Side-chain swaps in a minibinder against a Bacteroidota nicotinate-nucleotide adenylyltransferase

The target is nicotinate-nucleotide adenylyltransferase from Bacteroidota, possibly a single domain of it.

Target sequence: MKNVMLGLCLLGLTSLAFAQTTPQNGNDSDVEEVQLTGVTISPLNLSYLNKVQDPHTPEEVVQLENTAARYDIKRSDVFDGSFEAYEVIFEQTDGGIVATYDREGKITSSLERFKNVALPVHIREMVYLKHPGWTITKDAYIVSYYEDLEEVQKIYKLQLKKGKQKKTLKCDSEGNML

Starting binder sequence: DEEEKKRAKKVKEFVKELKKEYPDAKISVYREGDGVAIEVTRPEDPDTLRIILRMIDKNGNPYPVPPEEFLEEILKSQ

Predicted complex (target, then binder):
Amino acid sequence: MKNVMLGLCLLGLTSLAFAQTTPQNGNDSDVEEVQLTGVTISPLNLSYLNKVQDPHTPEEVVQLENTAARYDIKRSDVFDGSFEAYEVIFEQTDGGIVATYDREGKITSSLERFKNVALPVHIREMVYLKHPGWTITKDAYIVSYYEDLEEVQKIYKLQLKKGKQKKTLKCDSEGNML
Amino acid sequence: DEEEKKRAKKVKEFVKELKKEYPDAKISVYREGDGVAIEVTRPEDPDTLRIILRMIDKNGNPYPVPPEEFLEEILKSQ
């Protein structure tokens, strides 16, 4: 488990490339411009991205995580150090991130919640195989990050329906039932 | 006061970075609870990104939100 998390963090840099499931899945096909424009990742927050992102992270989650990781808050020299942290809440219709930044703009913790994400294929396949006849009707994706912990908690909550019957499942990002 | 101006300057810097990220967006800045709310509405996307910024002191408490007139100046200078 812990080695998998560390490996995902290291692969996170390479996983940004893997998260593009086609040769730059960009229908733009002009690879050299689309991949680099509009997104600047602070070196301070590569460790955050390496832990929260993996090859299966849904695209809309990736986009908001990248927004949170940008280094865009400058420390003011005229303020006598009374700022210890910044709490920033990023909200969208179907998701949000609450992130705490230190004085240099490094993310020290975050909590993410997204509804109705595009579920990774291996999770949908697991449900199909282990719960035949059940259909996924709702999902939620939850991520808890703390910079001083080796592991990042990533949970999918799934609501299944079969006729009038409903049940809820939880699994990790690898598809293991919890 | 001077600390309120510093906090407003931090909000301005954050809005400036958001404008780089979303150059065609309409941005609104206003007070909300213990924070400053920043709404980013892109013309092609009905989903509004809402960001609430709170500056935290050494005791874990949010600093007071800058006065409305300082927040209004942020948008005028952008």

All structures and binding changes described here are computational predictions rather than experimental observations.

The first design carries Ile56→Glu, and its predicted effect on binding, judged against the starting binder as the reference, is a large reduction. Ile56 lies in the binder's third strand, where it forms backbone hydrogen bonds with target Glu84 and Ala85 and rests against Ala85, Tyr86 and Glu87. The variant cannot be placed reliably on the target. A likely cause is that glutamate replaces a hydrophobic strand residue with a negative charge near the target's acidic Glu84 and Glu87.

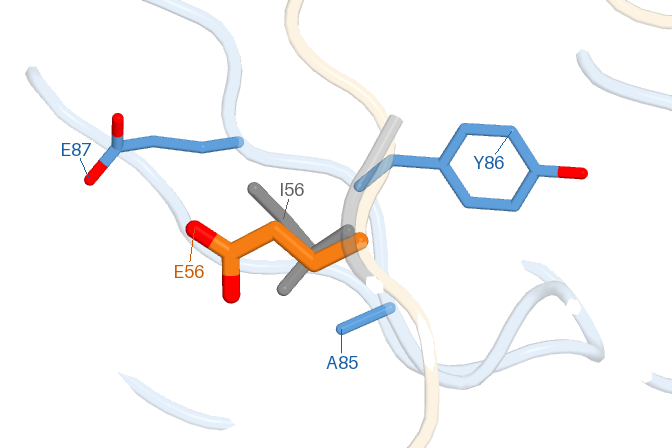
Ile56→Glu is laid onto the earlier pose beside target Ala85, Tyr86 and Glu87, with the old side chain gray, the new one orange and target residues blue. The close-ups each come from a single predicted structure, whose polar contacts are dashed; the text follows the consensus of the predictions, so the two can differ.

For Glu13→Asp, Ile52→Thr and Ile56→Ala together, the prediction is that binding deteriorates. Binder Glu13, in the first helix, only grazes target Lys74, whereas Ile52 pairs with target Ile89 through the backbone and also meets it with its side chain. No dependable pose emerges. Threonine and alanine both remove hydrophobic surface from the pairing strand, which may explain the loss, although the three swaps cannot be separated.

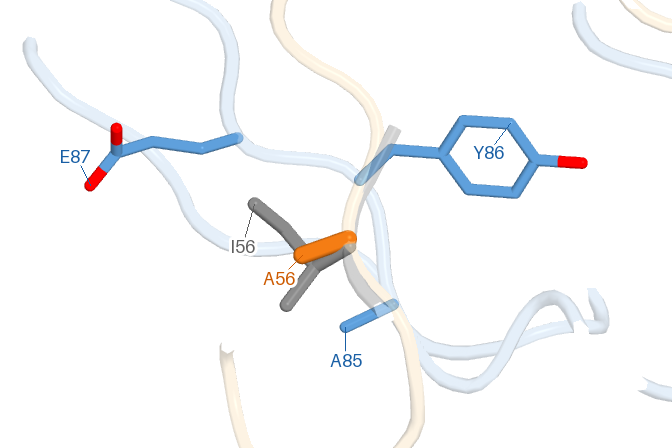
Ile56→Ala is overlaid on the earlier pose with target Ala85, Tyr86 and Glu87.

According to the structural model, Met55→Tyr decreases binding to the target. In the reference, this strand methionine lies against the target's aromatic Phe83 and Tyr86, while the variant's placement is uncertain. A flexible methionine can adapt to neighbouring rings, and the bulkier, stiffer tyrosine may not fit the same space.

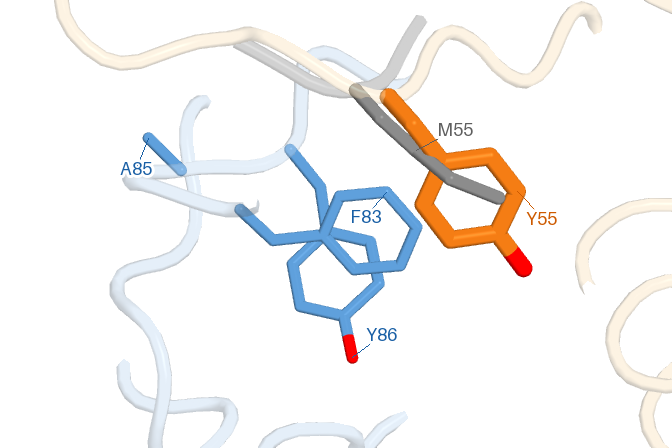
Met55→Tyr is shown with target Phe83, Ala85 and Tyr86.

The combination of Glu21→Thr, Leu49→Lys and Lys58→Pro amounts to a predicted downgrade to binding. Beforehand, the binder's helical Glu21 forms a salt bridge with target Arg70, its strand residue Leu49 contacts Gln92, and its loop residue Lys58 contacts Glu84. The model finds no convincing arrangement for the new design. It removes a charge pair, puts a charge on a hydrophobic strand position and constrains a loop all at once, so no single swap can be blamed.

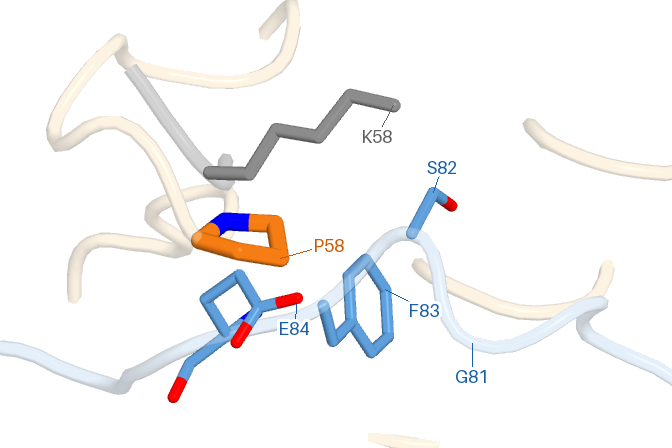
Lys58→Pro is superimposed on the earlier pose near target Gly81, Ser82, Phe83 and Glu84.

In silico, Arg54→Phe should lower affinity for the target. Binder Arg54 pairs with target Glu87 through the backbone, lies along its side chain and forms a salt bridge with it. Phenylalanine cannot supply the charge, and the variant has no reliable pose. In this background, the ring apparently gains nothing that compensates.

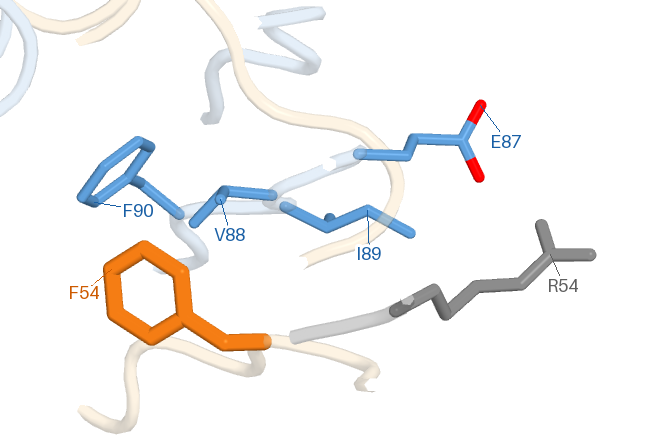
Arg54→Phe is laid onto the earlier pose alongside target Glu87, Val88, Ile89 and Phe90.

The computed effect of Ile52→Leu, relative to the reference, is a reduction in binding. The binder's isoleucine contacts target Ile89 through both backbone and side chain, but the leucine design has no well-defined position. Since the two residues are equal in size and similarly hydrophobic, shape is the probable difference: branching at the β-carbon suits a strand. None of the swaps so far is kept.

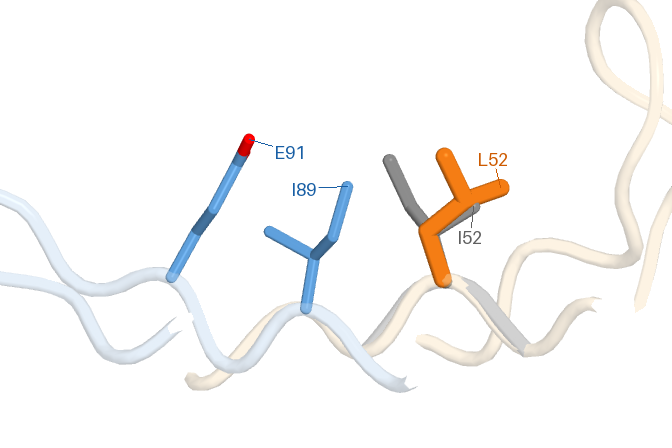
Ile52→Leu is overlaid on the earlier pose with target Ile89 and Glu91.

With Lys10→Phe, the prediction is that binding improves greatly. Lys10, in the binder's first helix, forms a hydrogen bond to the backbone of target Lys74 and touches Lys74, Arg75 and Phe83. Phenylalanine instead settles against target Ile73, Val78, Phe83 and Tyr86. The gain plausibly comes from covering this hydrophobic patch with a ring while removing a positive charge from beside two basic residues.

Nearby, binder Lys6 gains contact with target Ser82, and Arg7 gains a hydrogen bond to that serine's backbone. Binder Met55 loses contact with target Tyr86, as does Ile56 with Glu87. The Phe10 design becomes the reference.

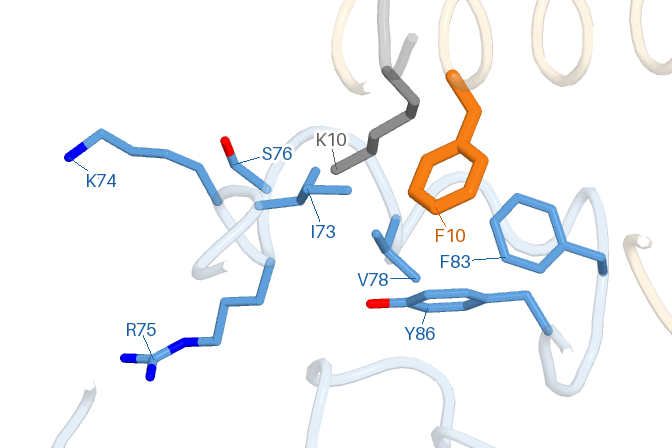
Lys10→Phe is shown among target Ile73, Lys74, Arg75, Val78, Phe83 and Tyr86.

According to the model, Arg54→Phe in the Phe10 background sharply decreases binding. The binder adopts a different pose, in which Phe54 lies against target Glu91, and both the salt bridge and the backbone pairing with Glu87 are gone. This suggests that the arginine helps hold the strands in register in this design, so it stays.

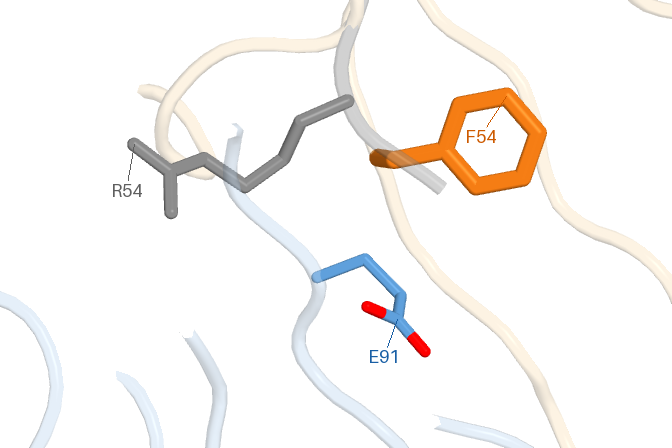
Arg54→Phe is shown with target Glu91, the old binder being laid onto the new pose.

Together, Phe10→Thr, Leu53→Pro and Ile56→Arg represent a large downgrade to predicted binding. In the reference, binder Phe10 covers the hydrophobic patch, Leu53 meets target Tyr86, and Ile56 lies on Ala85 and Tyr86. No trustworthy complex is obtained after the swaps. Threonine is small for the patch, proline tends to disrupt a strand, and arginine puts a charge in place of a hydrophobic contact. Any or all could be responsible.

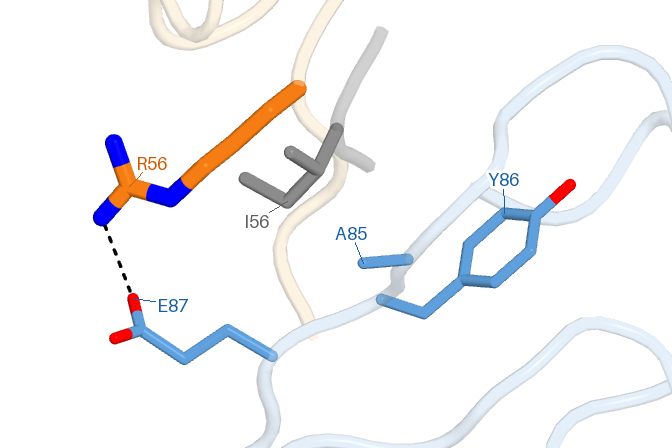
Ile56→Arg is shown with target Ala85, Tyr86 and Glu87.

In silico, Lys58→Ala should leave affinity essentially unchanged. The binder's loop lysine rests against target Glu84 without forming a salt bridge, and alanine hardly reaches that residue. The contact therefore seems to contribute little. The reference keeps Lys58.

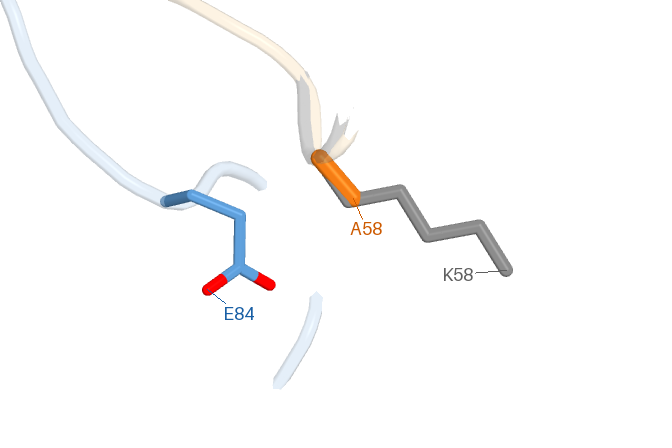
Lys58→Ala is shown beside target Glu84, with the old binder superimposed on the new pose.

The predicted effect of Leu49→Tyr is a reduction in binding. In the reference, Leu49 only brushes target Leu64, Glu91 and Gln92. Tyrosine makes fuller contact with Leu64 and Gln92, while binder Phe14 gains target Tyr71 and Ile56 regains Glu87. However, binder Asp47 loses its hydrogen bonds to target Thr93, and Glu21 no longer lies against Arg70. The larger ring may win its contacts at the expense of the polar ones around it, and it is not retained.

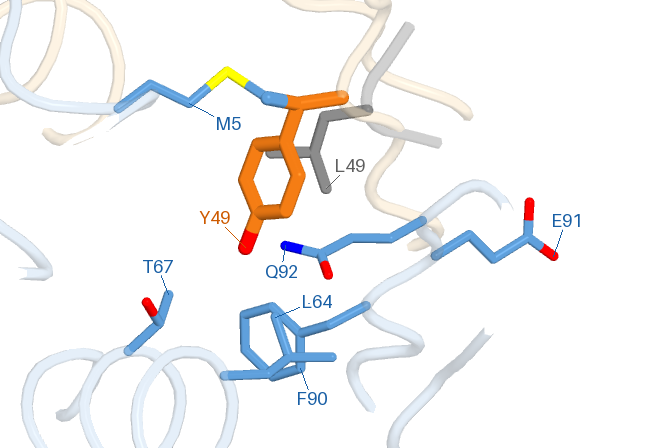
Leu49→Tyr is shown with target Leu64, Thr67, Phe90, Glu91 and Gln92.

For Met55→Val, the model indicates that binding deteriorates. Valine still touches target Phe83, and binder Phe10 and Phe14 pick up target Phe79 and Tyr71, respectively. In exchange, binder Lys6 and Arg7 lose their hold on target Ser82, and Arg54 makes less contact with Glu87. Taken with the tyrosine result, this suggests that methionine's length and flexibility suit the site better than either a bulky ring or a short branched chain.

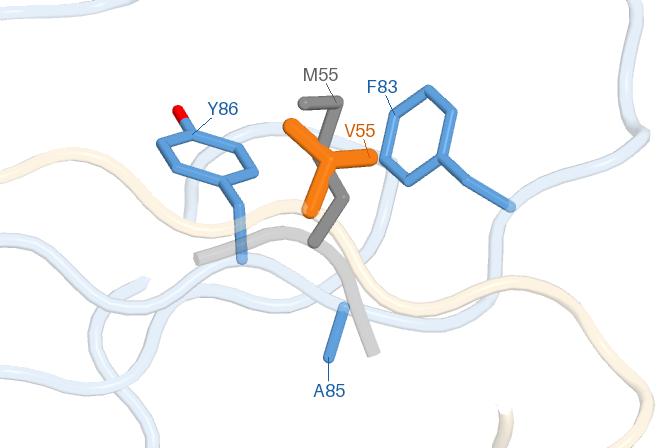
Met55→Val is shown with target Phe83, Ala85 and Tyr86.

According to the structural model, Glu21→Gln increases binding to the target. The neutral amide gives up the salt bridge to target Arg70 but still lies against that residue. The pose shifts, and binder Phe14 gains contact with target Tyr71. The salt bridge is evidently dispensable, perhaps because the charge pair barely repays the cost of shedding water, although the contacts do not fully explain the gain. This design, with Phe10 and Gln21, becomes the reference.

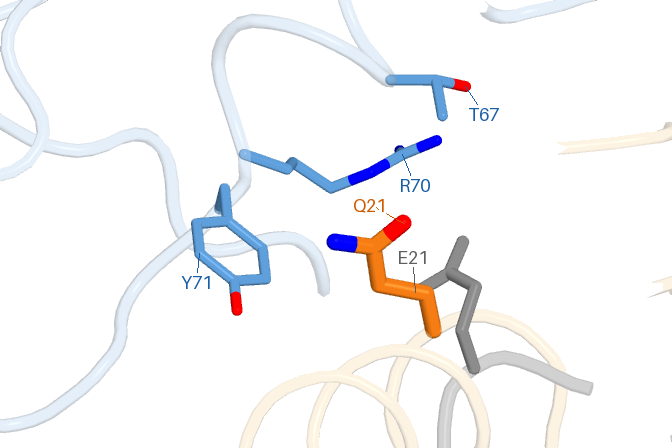
Glu21→Gln is shown with target Thr67, Arg70 and Tyr71.

Leu49→Ile can be regarded as a downgrade to modelled binding. The binder's leucine lightly touches target Leu64, Phe90, Glu91 and Gln92, whereas isoleucine skims only Glu91 and Gln92. The pose moves, and binder Asp47 loses contact with target Gln92. As with tyrosine, the change disturbs Asp47, so leucine's shape may matter for seating this end of the strand. Leu49 stays.

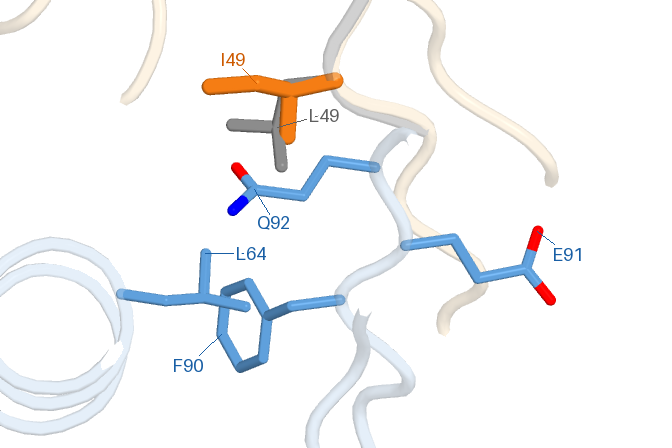
Leu49→Ile is shown with target Leu64, Phe90, Glu91 and Gln92.

In silico, Lys9→Glu, Tyr22→Phe and Arg54→Phe together should raise affinity for the target. Binder Lys9, in the first helix, barely reaches target Asp77, and Glu9 has no persistent target contact. In the loop after that helix, Phe22 replaces the tyrosine's hydrogen bond to target Thr67 with nonpolar contact. Phe54 gives up the salt bridge to target Glu87, but this time keeps the backbone pairing and lies against the hydrophobic Ile89.

The pose shifts, bringing binder Leu49 onto target Phe90, while Phe10 loses Val78, Phe14 loses Ile73 and Ile52 loses its side-chain contact with Ile89. Arg54→Phe alone lowers predicted binding in two earlier backgrounds, so its value may depend on Gln21 or the accompanying swaps, or those swaps may offset a cost. None of the three can be credited individually, and all are carried forward.

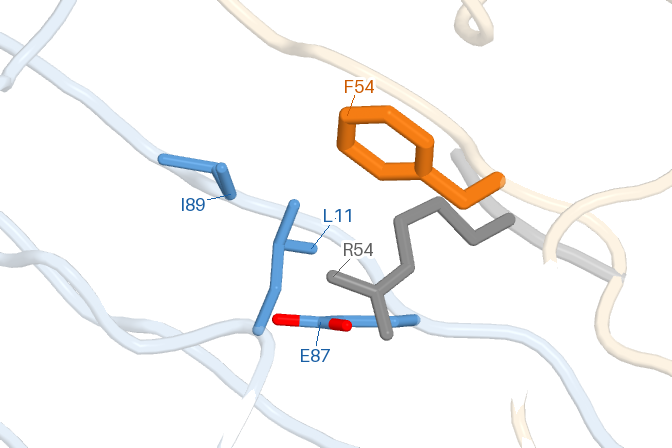
Arg54→Phe is shown with target Leu11, Glu87 and Ile89.

This design is the best overall, with a confidently modelled interface and much stronger predicted binding than the start. It differs from the starting binder by Lys9→Glu, Lys10→Phe, Glu21→Gln, Tyr22→Phe and Arg54→Phe.

Final binder sequence: DEEEKKRAEFVKEFVKELKKQFPDAKISVYREGDGVAIEVTRPEDPDTLRIILFMIDKNGNPYPVPPEEFLEEILKSQ

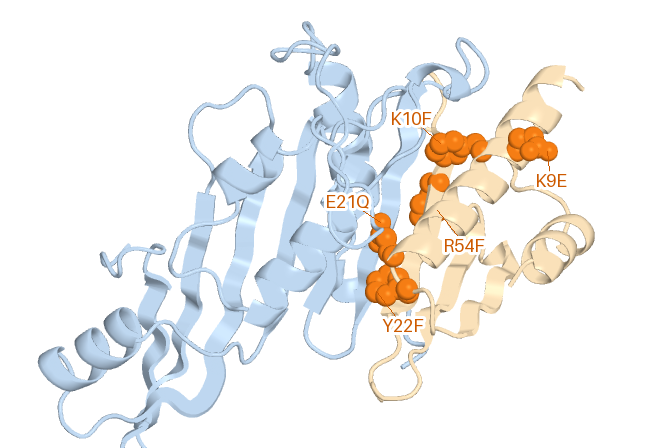
The whole final complex is shown with the target pale blue, the binder pale orange and the side chains that differ from the start as orange spheres.

The predictions favor a binder that pairs a strand with target residues Glu84 to Glu91, using backbone hydrogen bonds from positions 50, 52, 54 and 56, and covers the adjacent hydrophobic surface with a helix. The clearest gain comes from phenylalanine at binder position 10, against target Ile73, Phe83 and Tyr86. Along the strand, the preferred side chains are leucine at 49, isoleucine at 52 and 56, and flexible methionine at 55. Neutral glutamine is favored over glutamate at 21, facing target Arg70, while Lys58 appears to matter little. Binder Phe14, Asp47, Arg50 and Ile51 also contact the target in the best design, but their preferences are untested.

The predictions argue against a negative charge at binder position 56, tyrosine or valine at 55, leucine at 52, and tyrosine or isoleucine at 49. At 54 they favor keeping arginine opposite target Glu87 over a lone swap to phenylalanine, which succeeds only alongside Glu9, Gln21 and Phe22, with the strand pairing intact.